The target is the Rho-binding antiterminator from Sodalis: MTMNEEYQPINCDDYDNLELACTRHWVLNLTLRNGETVTGAAREMLSRKRVEYLVIEQAGVSQDIRLDHIASFTHPELGTVVVSAE

The starting design is a 63-residue minibinder: NHNQQFQEEAEDIALFIYRARKRLARALKSGGPDRRIRLKRIIKQIYKIGLDIIRLIAAILNQ

Predicted complex (target, then binder):
């Protein structure tokens, strides 16, 4: 799966769990759909040109990750959440 | 082309409103500290949505 695909909105419950992680300031383990893993503090949810992003911070550096590029995310309070389309 | 940009911005605002509505519904089902924290985040989101609307209207009025 390429990282330049047309954006597909994710399921609202999965969105809400990511927003909860931002609210709680949780560190998430993300598995992206290309197989890469990212670990970082969930900071904010944002949208630009109808594409939605999760802002993750690692060692003081932030990156914006498209929500539809996330295959799953893990935190002890949530377990592993597999992200599905809306 | 200004109209297309304005339409895209309005659609992003609408997406935030849709998400805020769903988050509010989830917050109403929760209790204790989780409800309070969820509601505070929704208030911040509503404030951002309001600023986005104001900026969009100002841009339209100034074209």

The site centres on a helical stretch of the target, where Cys12 and Tyr15 lie among the acidic Asp13, Asp16 and Glu19. Nearby strands supply Glu44, Ser47 and Glu52, and loops supply Tyr7, Pro9, Ile10, Arg50 and Glu86. The binder meets this surface with two helices. Each design in this ranked series is made from the current lead, initially the starting design, and compared with it. All structures and effects described here are a model's predictions, plausible but untested by experiment.

Design 1 is Phe16Leu+Arg26His+Arg38Tyr. On binder helix 1, Phe16 rests against target Leu46 and Ser47, while Arg26 pairs with target Asp13 and Asp16 and hydrogen-bonds to Asn17. On helix 2, Arg38 meets target Asp16 and Leu20. The combination is predicted to diminish binding. No reliable pose emerges, but removing positive charge opposite an acidic patch is a plausible cause.

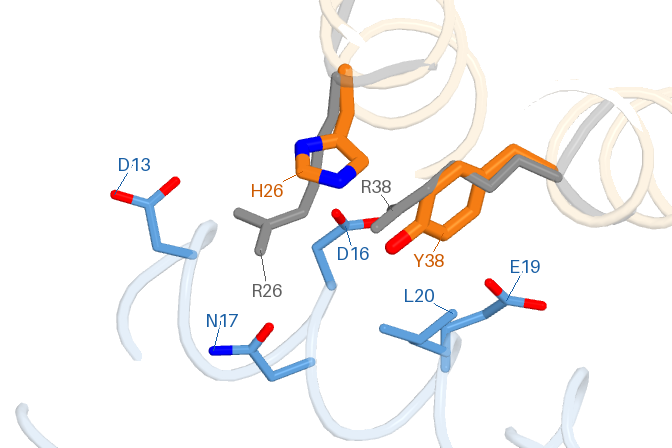
Arg26His and Arg38Tyr are overlaid on the lead's pose near target Asp13, Asp16 and Leu20, with old side chains gray, new ones orange and target residues blue. Only one of the repeated predictions is pictured each time, with dashes for its possible hydrogen bonds; the text goes by what most predictions agree on, which may be fewer bonds.

Design 2, Leu15Asp+Gln45Trp, changes a helix 1 leucine lying against target Glu52 and a helix 2 glutamine with no consistent partner. By the model, it is less likely to bind. Its placement is uncertain, though the aspartate may be repelled by Glu52.

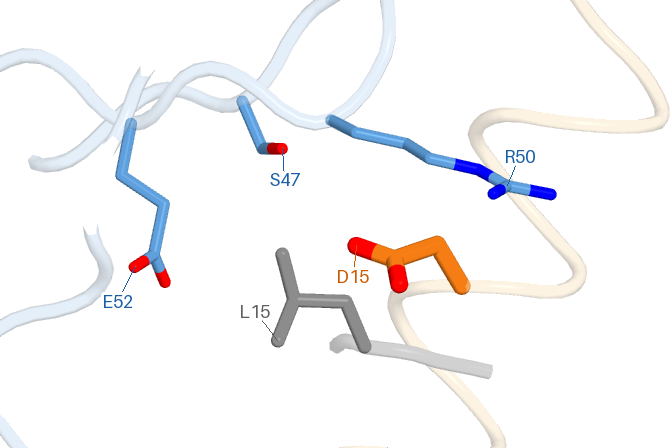
Leu15Asp is shown with target Ser47, Arg50 and Glu52.

Design 3 carries Glu11Ala+Leu15Gln+Arg19Pro, all on helix 1. Binder Glu11 pairs with target Arg50, and binder Leu15 touches target Glu52. Binder Arg19 hydrogen-bonds to the target's Ile10 backbone, lies against Tyr15 and pairs with Glu52. Predicted binding diminishes, and no clear pose is found. Proline probably disrupts the helix, although its effect cannot be separated from the others.

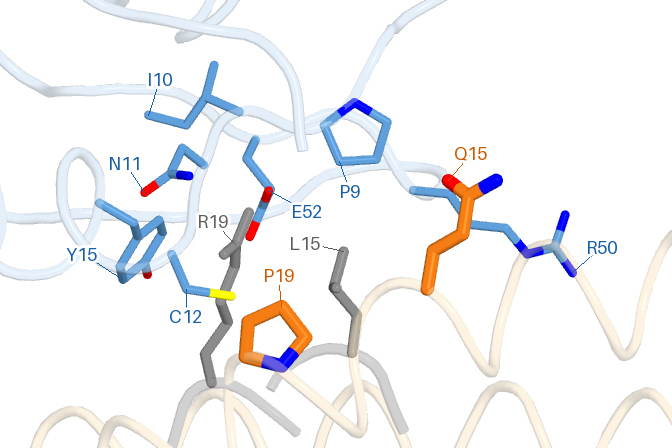
Arg19Pro and Leu15Gln appear beside target Ile10, Tyr15 and Glu52.

Design 4 is Glu11Ala+Asp12Leu+Arg41Pro. Besides the glutamate facing target Arg50, it replaces binder Asp12, which hydrogen-bonds to target Ser47 and the backbone of Lys49 and Arg50. Arg41, on helix 2, bridges target Glu19 and Glu44 and hydrogen-bonds to Thr23. The model rates binding as less likely. It cannot place the binder reliably, perhaps because both helices lose polar contacts and one acquires a proline.

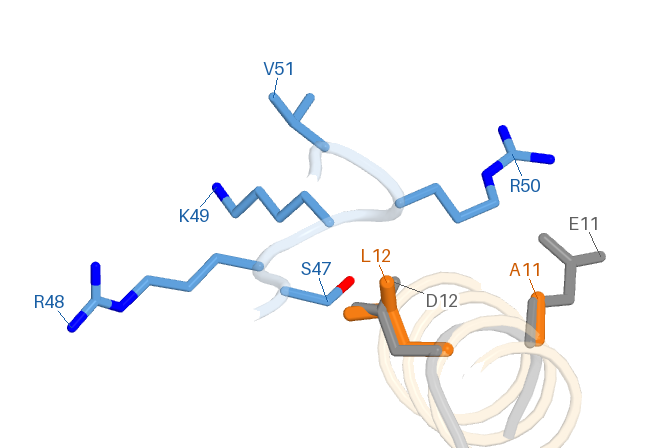
Asp12Leu and Glu11Ala are overlaid on the lead's pose near target Ser47, Lys49 and Arg50.

Design 5 makes the single mutation Arg41Lys, opposite target Glu19, Thr23 and Glu44. This is predicted to diminish binding, and the pose is unresolved. Charge alone seems insufficient: arginine's broad guanidinium group can engage several partners in a way that lysine's amine cannot easily match.

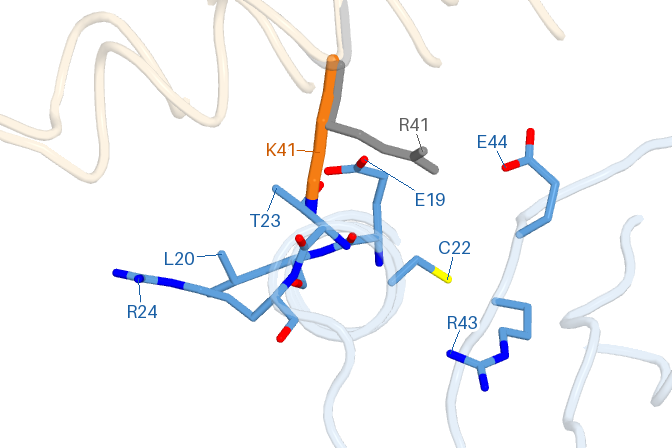
Arg41Lys is overlaid on the lead's pose near target Glu19, Thr23 and Glu44.

Design 6 is Asp12Leu+Tyr18His+Ile37Val. Binder Asp12 holds the target backbone at Lys49 and Arg50, while binder Tyr18 touches target Cys12 and hydrogen-bonds to Glu86. Ile37, on helix 2, rests on target Thr23. Binding becomes less likely in the model. Without a dependable pose, the loss of the aspartate's hydrogen bonds is only one possible cause.

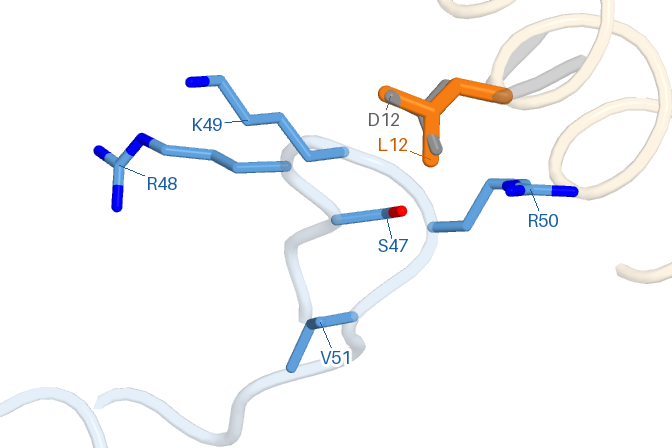
Asp12Leu is overlaid on the lead's pose beside target Ser47 through Val51.

Design 7, Arg19Trp, replaces the arginine that reaches target Ile10, Tyr15 and Glu52. The mutation is predicted to diminish binding. The new contacts are uncertain, but the bulky indole may fit poorly against the Ile10 backbone, and it cannot keep the salt bridge.

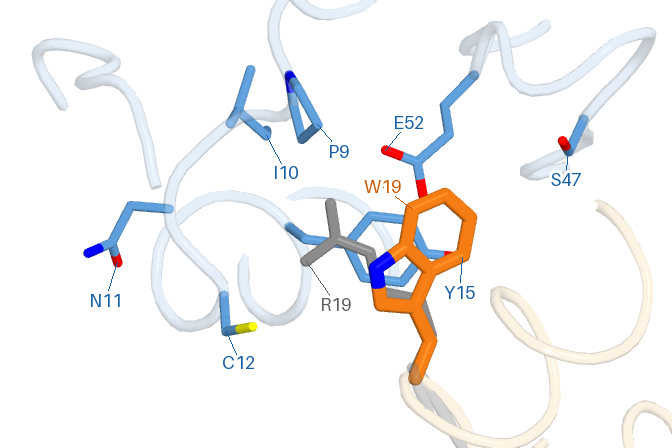
Arg19Trp is overlaid on the lead's pose near target Ile10, Tyr15 and Glu52.

Design 8 combines Asp12Glu+Asp34Asn+Arg41Ala. Binder Asp12 hydrogen-bonds to target Ser47 and the nearby backbone. On helix 2, Asp34 pairs with target Arg24, and Arg41 with target Glu19 and Glu44. By the model, this design is less likely to bind. No pose is well supported, and the removal of helix 2 salt bridges may be responsible.

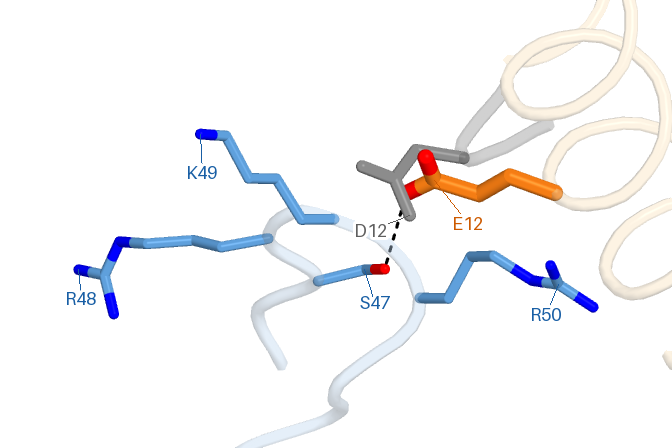
Asp12Glu is shown with target Ser47 through Arg50.

Design 9, Tyr18Trp, changes the helix 1 tyrosine that contacts target Cys12 and Glu86. It is predicted to boost binding greatly and becomes the current lead. The tryptophan lies against target Pro9, and the binder shifts. Binder Leu15 now touches target Ser47, while binder Asp12 trades its hydrogen bond to Ser47 for packing against target Ser47 and Arg48. The gain may owe as much to this repositioning as to the indole's own contact.

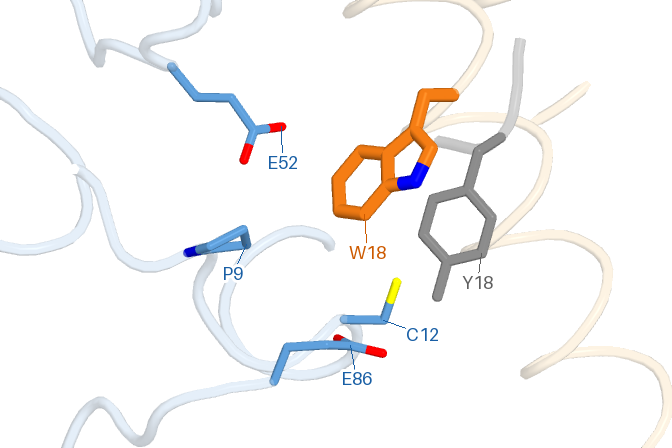
Tyr18Trp is shown with target Pro9, Cys12 and Glu86.

Design 10 is Lys22His+Arg23Asn+Arg26His, on helix 1. In the new lead, Lys22 pairs with target Glu86, Arg23 with target Asp16 and Glu19, and Arg26 with target Asp13. The model finds binding far less likely and settles on no pose. Replacing this basic cluster with largely neutral residues probably spoils the charge match.

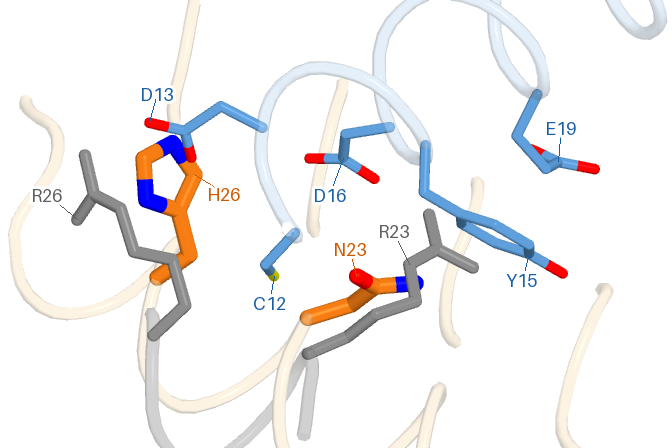
Arg23Asn and Arg26His appear with target Asp13, Asp16 and Glu19.

Design 11 takes Arg38Tyr alone, at a helix 2 position now paired with target Asp13 and Asp16. Predicted binding diminishes sharply. Although the pose is uncertain, the result suggests that these aspartates need a positive partner, which a neutral ring cannot supply.

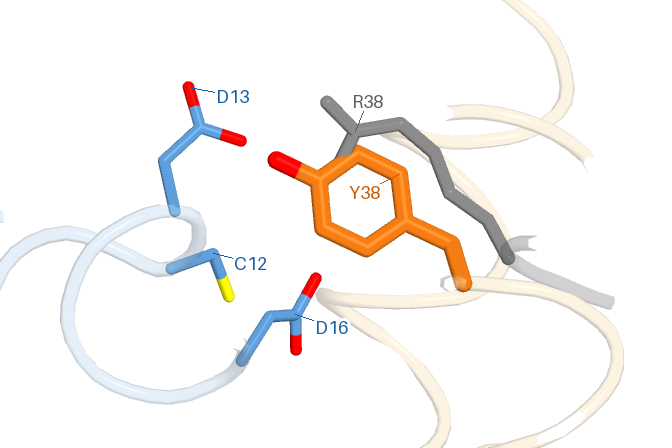
Arg38Tyr is overlaid on the lead's pose near target Cys12, Asp13 and Asp16.

Design 12 is Phe16Lys+Gln45Tyr. Binder Phe16 only grazes target Tyr15, Met45 and Ser47, and binder Gln45 scarcely reaches target Tyr15. The pair is predicted to boost binding and joins Tyr18Trp in the current lead. The lysine rests against target Ser47, while the new tyrosine packs and hydrogen-bonds with target Tyr15. Firmer contact at either position could explain the gain.

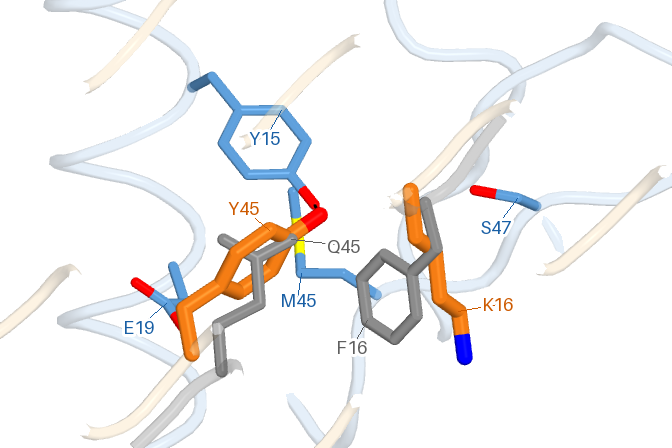
Phe16Lys and Gln45Tyr are shown with target Tyr15, Met45 and Ser47.

Design 13 carries Leu15Ile+Arg23Val. The leucine nestles among target Ser47, Arg50, Val51 and Glu52, and the arginine lies across target Cys12 and Tyr15 while pairing with Asp16 and Glu19. By the model, it is much less likely to bind. Isoleucine retains only Arg50 and Glu52, and valine merely brushes Asp16. The lost salt bridges are a likely cause, though reduced packing may contribute.

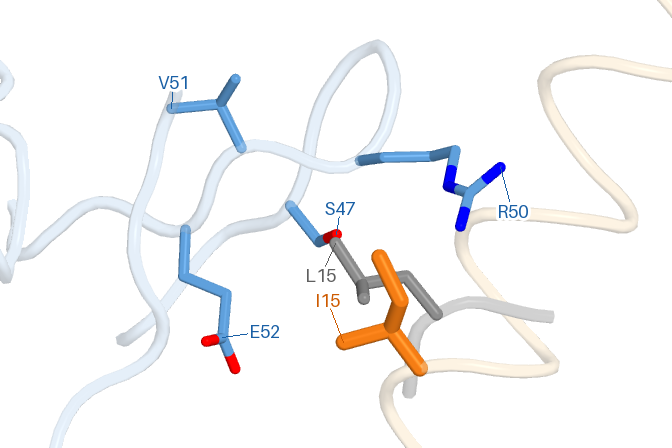
Leu15Ile appears among target Ser47, Arg50, Val51 and Glu52.

Design 14 is Asp12Trp+Trp18Leu+Arg19Tyr. The aspartate contacts target Ser47, Arg48 and the Lys49 backbone, and binder Trp18 covers target Pro9. The arginine meets target Ile10, Cys12 and Tyr15 and pairs with Glu52 and Glu86. Together the mutations are predicted to boost binding, and all pass into the current lead.

The pose shifts, placing binder Trp12 against target Tyr7, Arg50 and Glu52. Binder Tyr19 keeps the arginine's backbone hydrogen bond and packing, and hydrogen-bonds to target Glu86. Binder Leu18 hardly touches the target, but binder Leu15 takes over at Pro9, and binder Glu8 and Glu9 pair with target Arg50. This rearrangement may explain why the indole at position 18 can be spared, although no mutation can be credited alone.

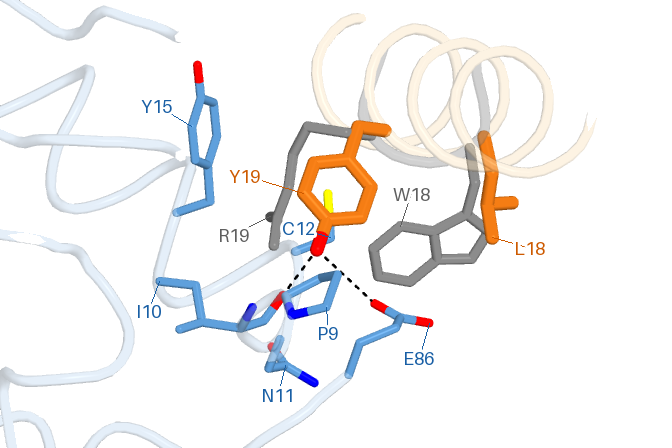
Arg19Tyr and Trp18Leu are shown near target Pro9, Ile10, Tyr15 and Glu86, with the old binder overlaid on the new pose.

Design 15, Trp12Asn+Leu18Tyr+Leu56Ile, changes the tryptophan lying against target Tyr7, Arg50 and Glu52, a leucine grazing target Glu86, and a helix 2 leucine without a regular target partner. Binding is far less likely in the model, which yields no trustworthy pose. Either the loss of the indole's surface or the return of tyrosine at position 18 could be the cause.

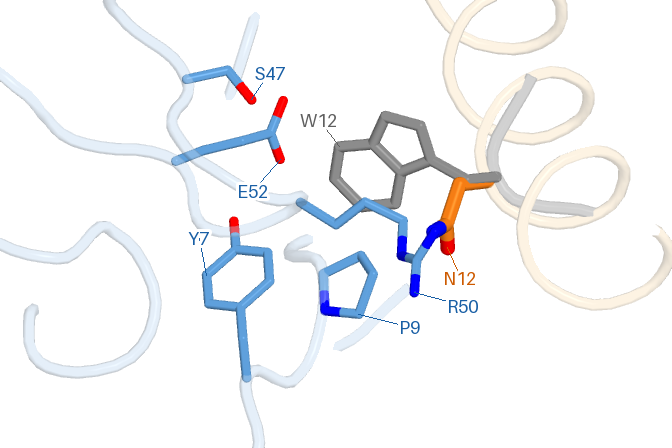
Trp12Asn is overlaid on the lead's pose near target Tyr7, Arg50 and Glu52.

Design 16, Glu8Asp, shortens a helix 1 side chain paired with target Arg50. Predicted binding is essentially unchanged, and the current lead stays. The aspartate only just reaches Arg50, so this salt bridge seems dispensable, perhaps because binder Glu9 engages the same arginine.

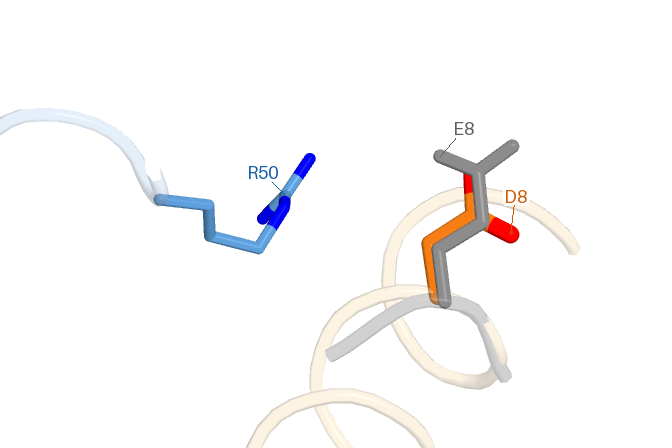
Glu8Asp is shown beside target Arg50.

Design 17, Tyr19Lys, replaces the ring that lies against target Cys12 and Tyr15 and hydrogen-bonds to Ile10 and Glu86. It is predicted to diminish binding greatly, leaving the pose undefined. Arginine and tyrosine each combine a flat surface with a far-reaching hydrogen-bond donor, a geometry that flexible lysine probably cannot reproduce.

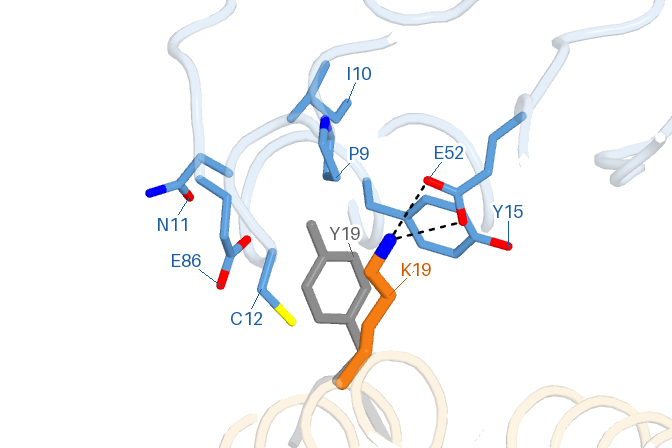
Tyr19Lys appears with target Ile10, Cys12, Tyr15 and Glu86.

Design 18, Leu15Pro+Tyr19His, changes that same tyrosine and the leucine now resting on target Pro9 and Glu86. By the model, binding is much less likely. Proline makes no lasting contact. Histidine still touches target Cys12 and Tyr15, but hydrogen-bonds to the Cys12 backbone in place of Ile10 and Glu86. Its shorter reach and proline's strain on the helix may both matter.

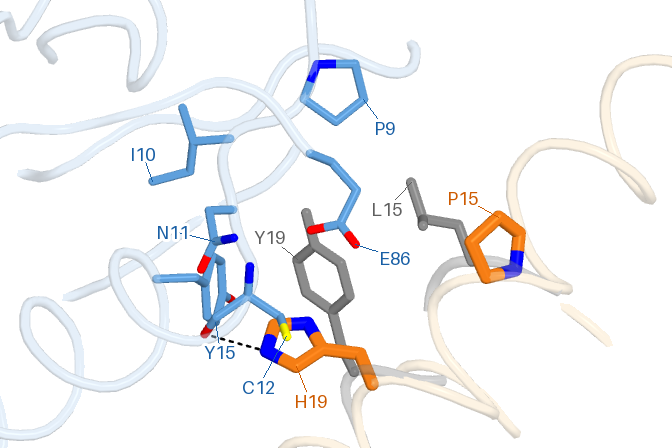
Tyr19His and Leu15Pro are shown with target Pro9, Ile10, Cys12 and Tyr15.

The best of the series is design 14, which differs from the start by Asp12Trp+Phe16Lys+Tyr18Leu+Arg19Tyr+Gln45Tyr and is, by the model, far more likely to bind: NHNQQFQEEAEWIALKILYARKRLARALKSGGPDRRIRLKRIIKYIYKIGLDIIRLIAAILNQ

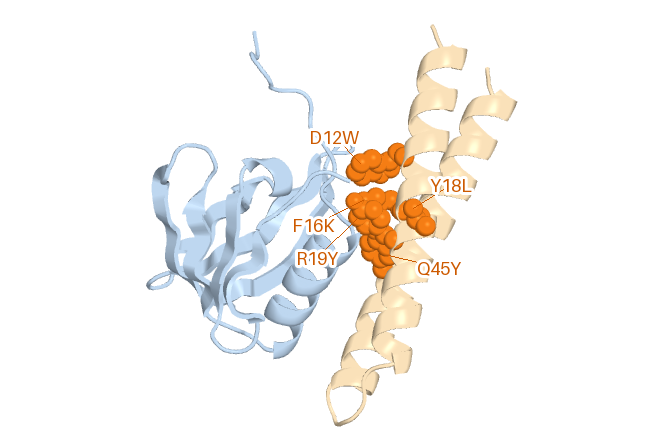
The final complex is shown with the target pale blue, the binder pale orange and the side chains that differ from the start as orange spheres.

Against this target, the predictions favor a binder that presents arginines to the acidic surface around target Asp13, Asp16, Glu19 and Glu44. Single mutations support binder Arg38 and Arg41, while the evidence for Arg23 and Arg26 comes from combinations. Binder position 19 appears to need a flat side chain that reaches the target's Ile10 backbone, either arginine or, alongside Trp12 and Leu18, tyrosine. The preferred packing places binder Trp12 against target Tyr7 and Arg50, binder Leu15 or Trp18 on target Pro9, and binder Tyr45, introduced with Lys16, against target Tyr15. Binder position 8 tolerates either acidic residue. The predictions disfavor neutralizing the arginine patch, lysine at position 41, tyrosine at 18, and lysine or tryptophan at 19, and every design with proline in an interface helix ranks below its parent.